Engineer: The target is a bacterial mRNA interferase: MHKEARRGDIWYVDWSPGRGSEQTGLRPAVIIQTDAANCNPRYPNTIVLTISTKGKAVPFHVPVNPSGGNGLQEKSFVKCEQILTISKERLIRRAGCLDDEQMEVVAAAIRRVLET

The starting antibody Fv, numbered sequentially along each chain, is: VH: EVKLVESGGGLVQPGGSRKLSCAASGFTFSDFNMAWVRQAPGKGPEWVAFIKDDGGLKYYADTVTGRFTISRENAKNTLYLEMSSLRSEDTAMYYCARIDFYINPTMPMDYWGQGTSVTVSS VL: DVVMTQTPLSLPVSLGDQASISCRSSQSLDAEFLGNVLHWYLQKPGQSPKLLIYKASNRASGVPDRFSGSGSGTDFTLKISRVEAEDLGVYFCSQTLYYPYTFGGGTKLEIK

Predicted structure:
């Protein structure tokens, strides 16, 4: 049974190069790629925004409070300017998802950052 | 019930090869990352290798890199460790362990098998 | 590699005593989003290790409440409020924040 990452999901992503003294890079990220590509088994990548506990008072750092639905343990910020393409194999565990209202805020922030 | 059963150990000469197996039951094997951990007599455990639930990501301890290969067959609920160029310091009890952070975003090894013994001696 | 140092190496107790085991790491185990990525295991004689505590202070399923974990950063403690015969064995701390994952050398809990 495949676990599919879907747009709006929050996943813990392993950013680590995998060895030595480097910290595991296990950090949450939100999926922003369209599900047409996320659910296509021939497409190996997805697109994410990083999540951090440290945000600035700027429109493209979207605050998210912890909830049972999103799986976050402390107040966090979706950094909508930090757009990254990653391999789907780096998606380790689904934490939850943003609700539709939060995803609309995130989508608007992305459009603002990209001037679209 | 979660159950992990290792097999394939035994006595091996230095430079030899072995393939260990771990049969998993009582959980959806394909949902879980897995590890091999070894423990020499009288010593603490030593992590050997990690494999992601879909097999797409693998990590190895420096002490075994290039000599050991972790793999899995999700259709058979089986984890493997192929060992080559074995040395006396590889003598240990080898455990397969489940890594689960379904509820918890850390990566503890929450269930361990009973182990299979590998002895490398001349 | 993160070195995990346990003290004491051997802890003789009488049944019903309180026991306290220390684990120190060579690097901070406090991580953003993850908390303190330090775990405790018990290996009873002739058995494989079993998870007791994860993320410094969380009891694994089925673990009695006489076991408690505490600490942060580099200093961690496992306490057993009233030692029972089934608690005897070797206790290991472990970190899974950095590759390679590492374990402490163990603390043997034994009867005086």
């Amino acid at each position: 049974m495949h676990k599919e990452a879907r747009r709006g999901d929050i996943w813990y992503v392993d950013w680590s190069p995998g060895r030595g003294s480097e910290q595991t890079g296990l950090r949450p990220a939100v999926i922003i790629q369209t599900d047409a590509a996320n659910c296509n088994p021939r497409y190996p990548n997805t697109i994410v925004l990083t999540i951090s506990t440290k945000g600035k008072a700027v429109p493209f750092h979207v605050p998210v409070n912890p909830s049972g639905g999103n799986g976050l343990q402390e107040k966090s910020f979706v950094k909508c300017e930090q757009i990254l393409t990653i391999s789907k194999e780096r998606l380790i565990r689904r934490a939850g998802c943003l609700d539709d209202e939060q995803m609309e805020v995130v989508a608007a922030a992305i459009r603002r950052v990209l001037e679209t | 019930e979660v159950k992990l059963v290792e097999s394939g150990g035994g006595l091996v000469q230095p430079g030899g090869s072995r393939k260990l197996s771990c049969a998993a039951s009582g959980f959806t094997f394909s949902d879980f990352n897995m590890a091999w951990v070894r423990q020499a007599p009288g010593k603490g455990p030593e992590w050997v290798a990690f494999i992601k639930d879909d097999g797409g990501l693998k990590y190895y301890a420096d002490t075994v890199t290039g000599r050991f290969t972790i793999s899995r067959e999700n259709a058979k609920n089986t984890l493997y460790l192929e060992m080559s160029s074995l040395r006396s310091e590889d003598t240990a009890m080898y455990y397969c362990a489940r890594i689960d952070f379904y509820i918890n975003p850390t990566m503890p090894m929450d269930y361990w098998g009973q182990g299979t013994s590998v002895t490398v001696s001349s | 590699d993160v070195v995990m140092t346990q003290t004491p190496l051997s802890l003789p107790v009488s049944l019903g005593d309180q026991a306290s085991i220390s684990c120190r790491s060579s690097q901070s185990l406090d991580a953003e989003f993850l908390g303190n990525v330090l775990h405790w295991y018990l290996q009873k004689p002739g058995q494989s290790p079993k998870l007791l505590i994860y993320k410094a202070s969380n009891r694994a399923s089925g673990v009695p409440d006489r076991f408690s974990g505490s600490g942060s950063g580099t200093d961690f403690t496992l306490k057993i409020s009233r030692v029972e015969a089934e608690d005897l064995g070797v206790y290991f701390c472990s970190q899974t924040l950095y590759y390679p994952y590492t374990f402490g050398g163990g603390t043997k809990l034994e009867i005086k």

Analyst: All structures and outcomes here are predicted, not measured.

Engineer: Do heavy-chain Asn33→Phe and light-chain Leu29→Val make the binder less sticky?

Analyst: Yes, far less, by prediction. Asn33 in CDR-H1 only grazes target Ile92, and Leu29 in CDR-L1 has no steady contact. The variant has no reliable placement, and those sparse contacts don't explain why.

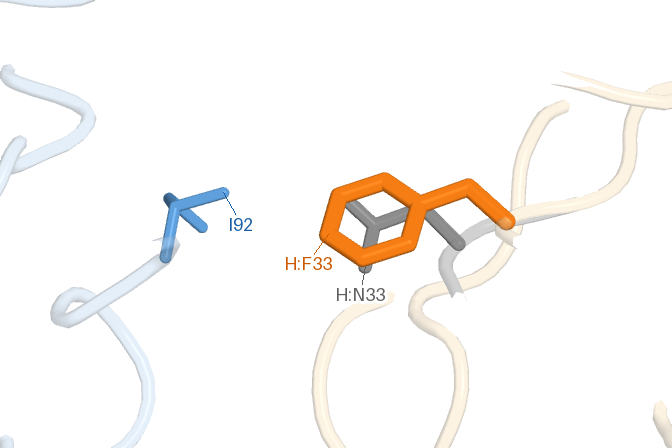
Heavy-chain Asn33→Phe beside target Ile92, with the old side chain gray, the new orange and target residues blue. Only one of the repeated predictions is pictured each time, with dashes for its possible hydrogen bonds; a bond that most other predictions lack is treated as absent in the text.

Engineer: Would heavy-chain Phe32→Met and Pro105→Glu improve the binder?

Analyst: Probably not; it looks far worse, with no dependable pose. Phe32 has no steady target contact, but Pro105 in CDR-H3 rests against target Tyr12. A flexible, charged glutamate may suit that aromatic surface poorly.

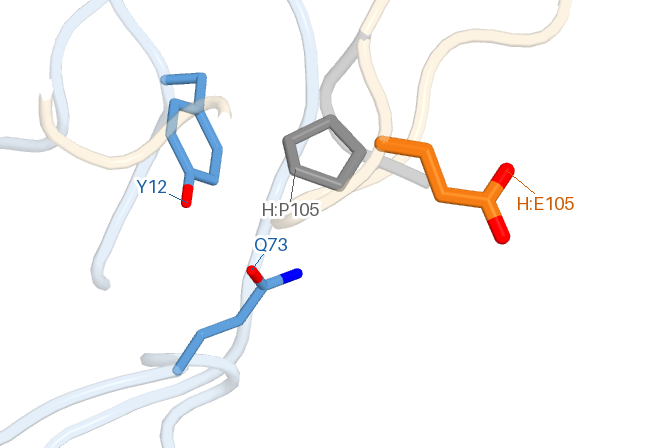
Heavy-chain Pro105→Glu, laid onto the earlier pose, with target Tyr12 and Gln73.

Engineer: Is the variant with light-chain Phe33→Asp and Tyr98→Gln a stronger binder than the template, our best design so far?

Analyst: No, it is predicted to be far weaker and cannot be placed confidently. Phe33 in CDR-L1 nestles against target Tyr12, Pro28 and Ile51 through Thr53, while Tyr98 in CDR-L3 leans on target Gln23. Burying a charge where Phe33 sits could be costly.

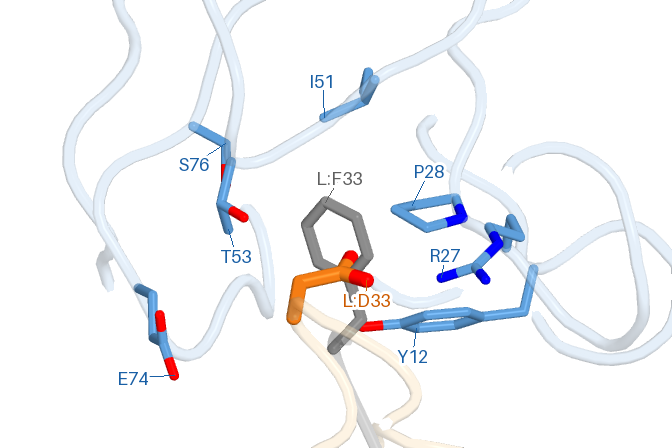
Light-chain Phe33→Asp with target residues including Tyr12, Pro28 and Ile51.

Engineer: Would heavy-chain Asn33→His and Asn104→Thr, with light-chain Phe33→Asn, destabilise the complex?

Analyst: No, the complex is likely stabilised, and this becomes the template. His33 packs against target Ile92 and hydrogen-bonds to its backbone, while Thr104 newly brushes target Arg93. Light-chain Asn33 trades packing for hydrogen bonds with target Tyr12, Gln73, Glu74 and Ser76. A neutral amide, both donor and acceptor, seems to suit this site, though no change can claim the credit alone.

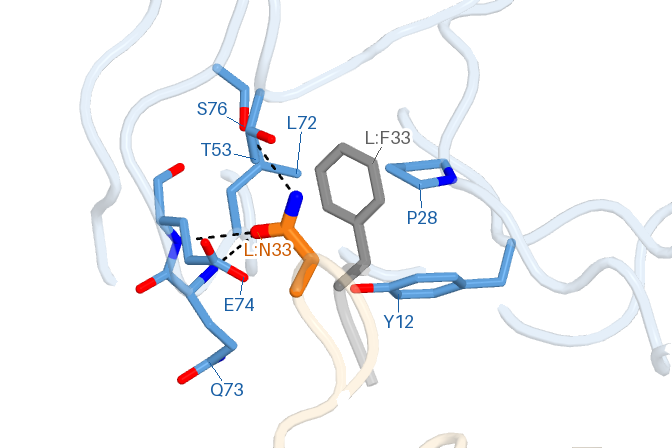
Light-chain Phe33→Asn with target residues including Tyr12, Gln73, Glu74 and Ser76.

Engineer: My colleague thinks heavy-chain Ile103→Tyr with light-chain Asn33→Ser binds more poorly. Is that true?

Analyst: Yes, far more poorly in the prediction, with no convincing pose. Ile103 in CDR-H3 only skims target Arg93. Serine may be too short to reproduce Asn33's hydrogen bonds, though the bulky tyrosine could also contribute.

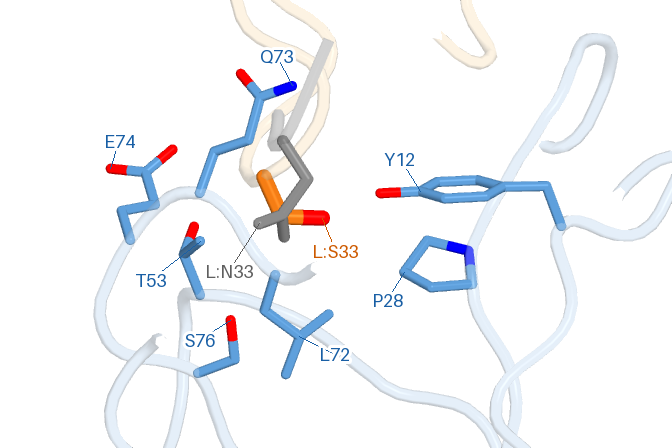
Light-chain Asn33→Ser with target residues including Gln73, Glu74 and Ser76.

Engineer: How does heavy-chain Pro105→Leu fare with light-chain Ala31→Ser and Leu97→Glu?

Analyst: It is predicted to fare far worse, and its position is uncertain. Ala31 hardly meets target Glu74, but Pro105 contacts target Tyr12 and Leu97's backbone hydrogen-bonds to target Thr24. Backbone bonds depend on loop shape, which these changes may disturb.

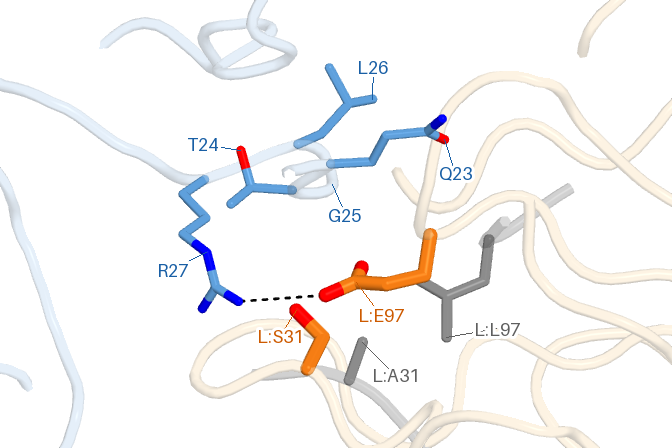
Light-chain Leu97→Glu and Ala31→Ser with target Gln23 through Arg27.

Engineer: Do heavy-chain Asp31→Asn and Lys52→Leu, plus light-chain Leu34→Trp, reduce stickiness?

Analyst: Yes, sharply in the model, leaving no trustworthy pose. Asparagine lacks the charge for Asp31's salt bridge to target Lys3. Leucine's side chain cannot replace Lys52's hydrogen bonds to the backbone of target Glu89 and Leu91. Tryptophan may crowd target Tyr12 and Leu26, where Leu34 fits.

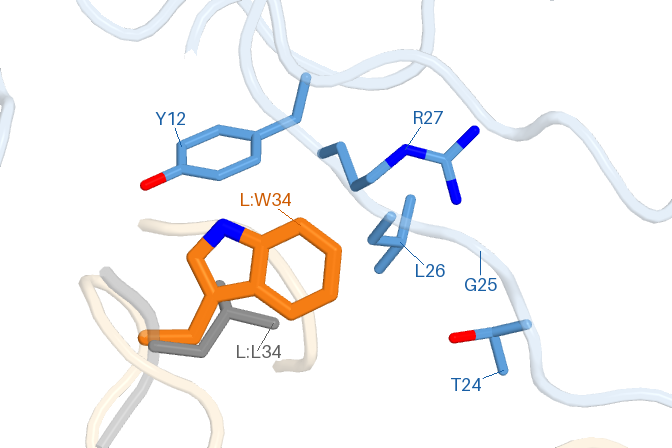
Light-chain Leu34→Trp, laid onto the earlier pose, with target residues including Tyr12 and Leu26.

Engineer: Would heavy-chain Ser30→Asp and light-chain Glu32→His make it better?

Analyst: Probably not; it looks far worse and finds no clear placement. Ser30's backbone hydrogen-bonds to target Lys3. Glu32 bonds to both the backbone and side chain of target Thr53, an arrangement histidine may be unable to copy.

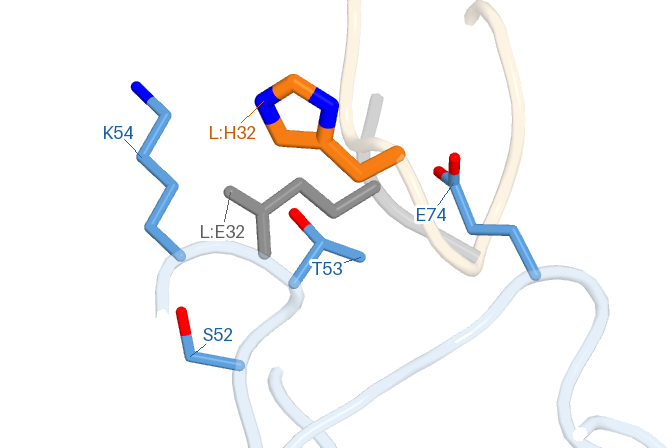
Light-chain Glu32→His with target Ser52, Thr53, Lys54 and Glu74.

Engineer: Does heavy-chain Pro105→Ile with light-chain Asn33→Leu bind more strongly?

Analyst: No, the computed binding is far weaker, without a reliable pose. Leucine is roughly asparagine's size, but its side chain cannot hydrogen-bond to the target around Glu74. Isoleucine keeps position 105 hydrophobic but gives up proline's backbone constraint.

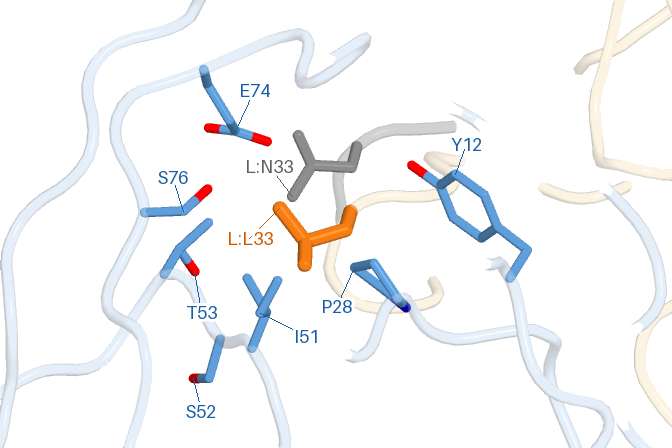
Light-chain Asn33→Leu with target residues including Tyr12, Glu74 and Ser76.

Engineer: Would you expect heavy-chain Asp31→Tyr and light-chain Tyr99→Leu to destabilise the complex?

Analyst: Yes, it is likely destabilised. Tyr31 makes no steady contact, so the salt bridge to target Lys3 disappears. In CDR-L3, Tyr99's hydrogen bond to target Asp14 and packing against Thr24 give way to leucine resting on target Ser16. Both charged target residues lose a partner, a plausible cost.

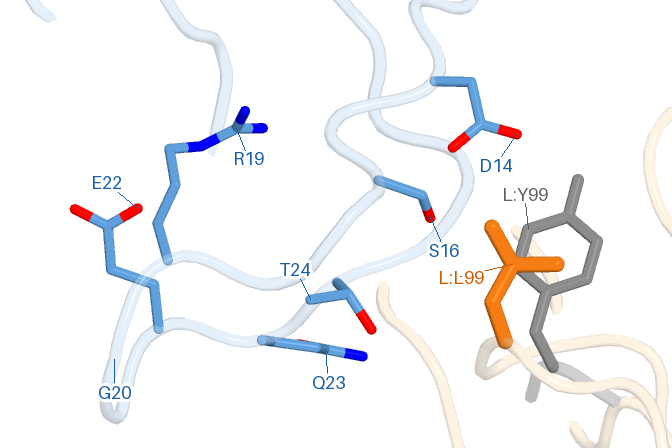
Light-chain Tyr99→Leu with target residues including Asp14, Ser16 and Thr24.

Engineer: My colleague expects poorer binding from heavy-chain Ser30→Lys, Tyr59→Gly and Pro105→Tyr. Do you agree?

Analyst: Yes, the prediction is far poorer and the pose unresolved. Lysine brings positive charge near target Lys3, and glycine removes CDR-H2 Tyr59's packing and hydrogen bond with target Asp14. Every Pro105 replacement so far accompanies a steep decline, suggesting proline matters, although none comes alone.

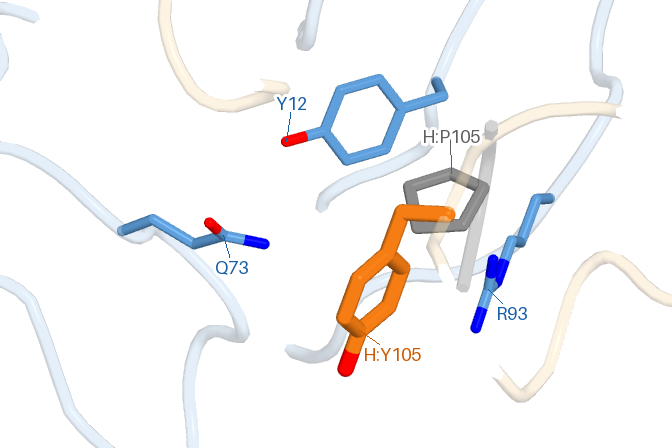
Heavy-chain Pro105→Tyr with target Tyr12, Gln73 and Arg93.

Engineer: How do heavy-chain Asp54→Thr and Tyr102→Pro compare with the template?

Analyst: They are predicted to fare better, and both are carried forward. In CDR-H2, Asp54 has no steady contact, whereas Thr54 hydrogen-bonds to target Glu89, and heavy-chain Lys52 gains a salt bridge there. Removing a negative charge near that glutamate plausibly helps. Pro102 keeps the backbone hydrogen bond to target Arg93 and may stiffen CDR-H3.

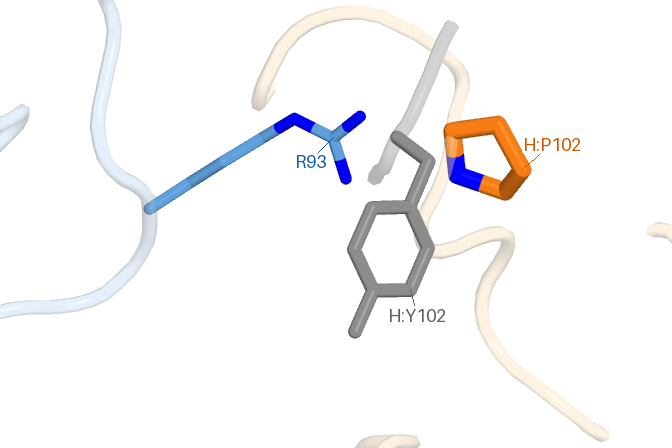
Heavy-chain Tyr102→Pro with target Arg93.

Engineer: Is the binder less sticky with heavy-chain Ile99→Val and light-chain Tyr98→Gln and Tyr99→Arg?

Analyst: No, it is predicted to be stickier, making this the template. Heavy-chain position 99 has no steady contact either way. Gln98 exchanges packing against target Glu22 and Gln23 for a hydrogen bond to Thr24. Tyr99 rests on target Ser16 in the preceding template, whereas Arg99 forms a salt bridge with target Asp14, so charge pairing may help. Gln98's presence here also points to Phe33→Asp as the likelier problem earlier.

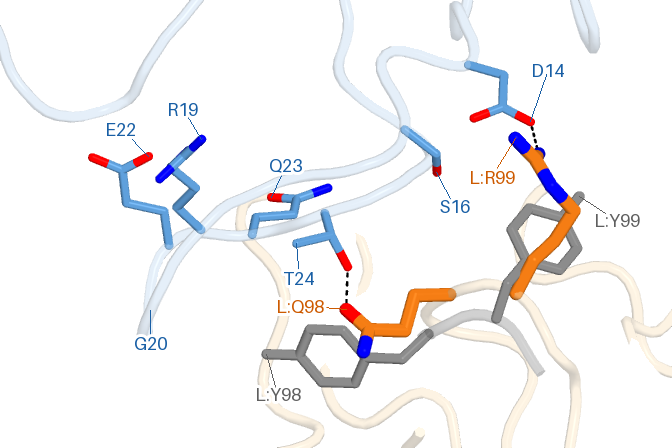
Light-chain Tyr99→Arg and Tyr98→Gln with target residues including Asp14, Gln23 and Thr24.

Engineer: Would heavy-chain Asp100→Asn with light-chain Thr96→Asn and Tyr101→Trp be an improvement?

Analyst: Probably not; it looks worse. None of these CDR3 positions steadily touches the target before or after, yet light-chain Gln98 loses its bond to target Thr24. The effect may be indirect, through loop shape.

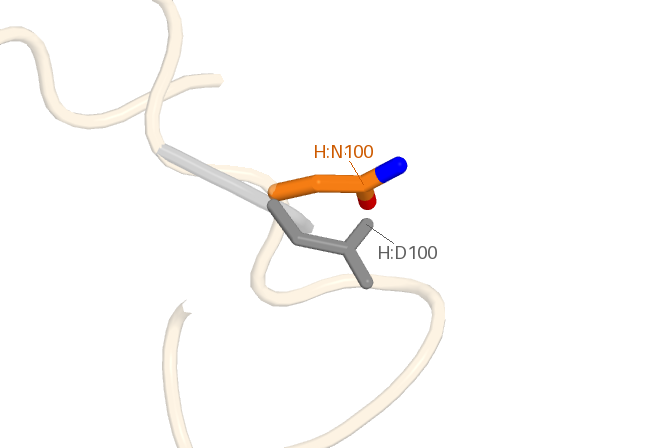
Heavy-chain Asp100→Asn, with no target residue close enough to draw.

Engineer: Do heavy-chain Asp31→Ser, Gly56→Phe and Pro102→Arg give a stronger binder?

Analyst: No, a weaker one, by prediction. Ser31 only grazes target Lys3, losing the salt bridge. Phe56 adds packing against target Glu89, Arg102 retains the backbone bond to target Arg93, and light-chain Asn33 gains packing against target Tyr12. That apparently cannot offset further losses: heavy-chain His33, heavy-chain Met107 and light-chain Gln98 give up interactions with target Ile92, Leu26 and Thr24, respectively.

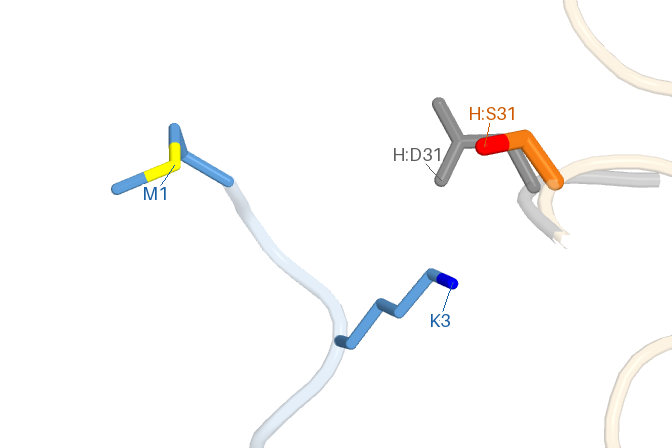
Heavy-chain Asp31→Ser with target Met1 and Lys3.

Engineer: Would light-chain Ala31→Gly and Ala60→Phe destabilise the complex?

Analyst: Yes, it is likely less stable. Position 60 in CDR-L2 has no steady contact either way, and position 31 goes from brushing target Glu74 to brushing Arg27. Light-chain Asn33 loses its backbone bonds to target Tyr12 and Glu74, while light-chain Asp30 comes close to the like-charged Glu74. Glycine may let CDR-L1 shift.

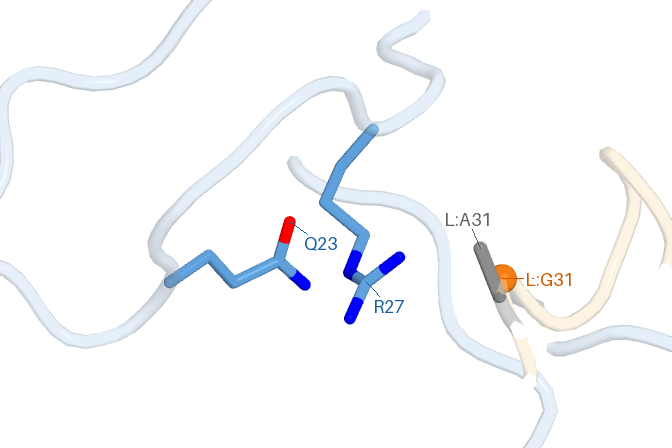
Light-chain Ala31→Gly with target Gln23 and Arg27.

Engineer: Is my colleague right that heavy-chain Ile103→Leu with light-chain Tyr101→Trp binds more poorly?

Analyst: No, predicted binding is comparable, so the template stays. Position 103 loses its faint touch on target Arg93, and position 101 still has no steady contact. Heavy-chain Pro102 and light-chain Gln98 lose their bonds to target Arg93 and Thr24, so the contacts don't explain the tie.

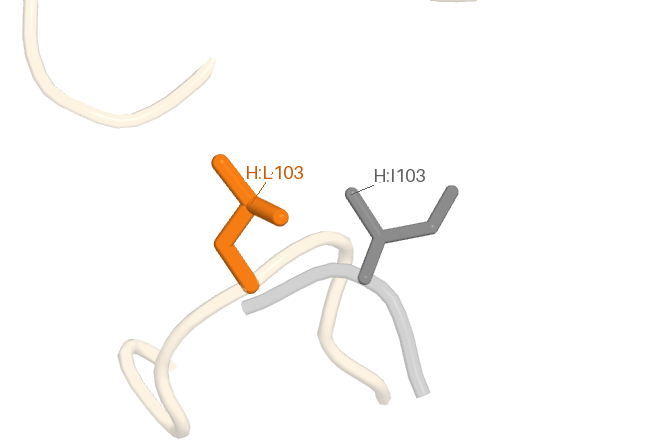
Heavy-chain Ile103→Leu, with the old binder laid onto the new pose and no target residue close enough to draw.

Engineer: Which design is best overall?

Analyst: The template combining heavy-chain Asn33→His, Asp54→Thr, Ile99→Val, Tyr102→Pro and Asn104→Thr with light-chain Phe33→Asn, Tyr98→Gln and Tyr99→Arg. It is predicted to be far better than the start, with moderate confidence in its interface.

Its sequence is: VH: EVKLVESGGGLVQPGGSRKLSCAASGFTFSDFHMAWVRQAPGKGPEWVAFIKDTGGLKYYADTVTGRFTISRENAKNTLYLEMSSLRSEDTAMYYCARVDFPITPTMPMDYWGQGTSVTVSS VL: DVVMTQTPLSLPVSLGDQASISCRSSQSLDAENLGNVLHWYLQKPGQSPKLLIYKASNRASGVPDRFSGSGSGTDFTLKISRVEAEDLGVYFCSQTLQRPYTFGGGTKLEIK

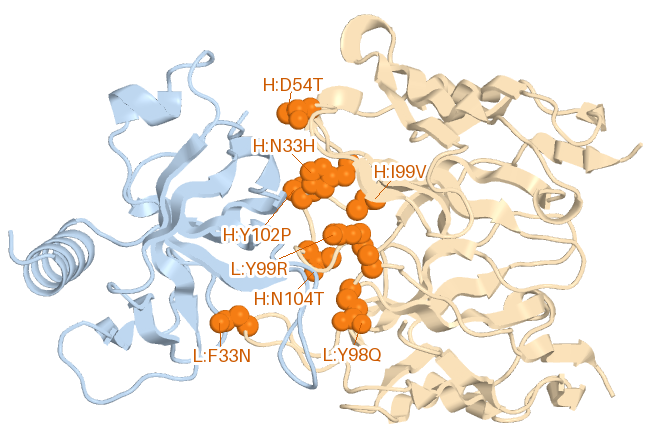
The final complex, with the target pale blue, the binder pale orange and side chains that differ from the start as orange spheres.

Engineer: What does this target want from a binder?

Analyst: The predictions favor complementary charges: heavy-chain Asp31 for target Lys3, heavy-chain Lys52 beside a neutral Thr54 for target Glu89, and light-chain Arg99 for target Asp14, which heavy-chain Tyr59 also engages.

They favor well-placed hydrogen-bonding side chains: light-chain Asn33 for target Gln73, Glu74 and Ser76, light-chain Glu32 for target Thr53, light-chain Gln98 for target Thr24, and heavy-chain His33 for the target's Ile92 backbone. Nonpolar heavy-chain Pro105 and Met107, with light-chain Leu34, cover target Tyr12 and Leu26, while heavy-chain Phe101 and the CDR-H3 backbone hold target Arg93.

They disfavor replacing heavy-chain Pro105 or Asp31, putting Asp, Ser or Leu at light-chain 33, and loosening CDR-L1 with glycine. Since the changes come in groups, each individual preference remains an inference.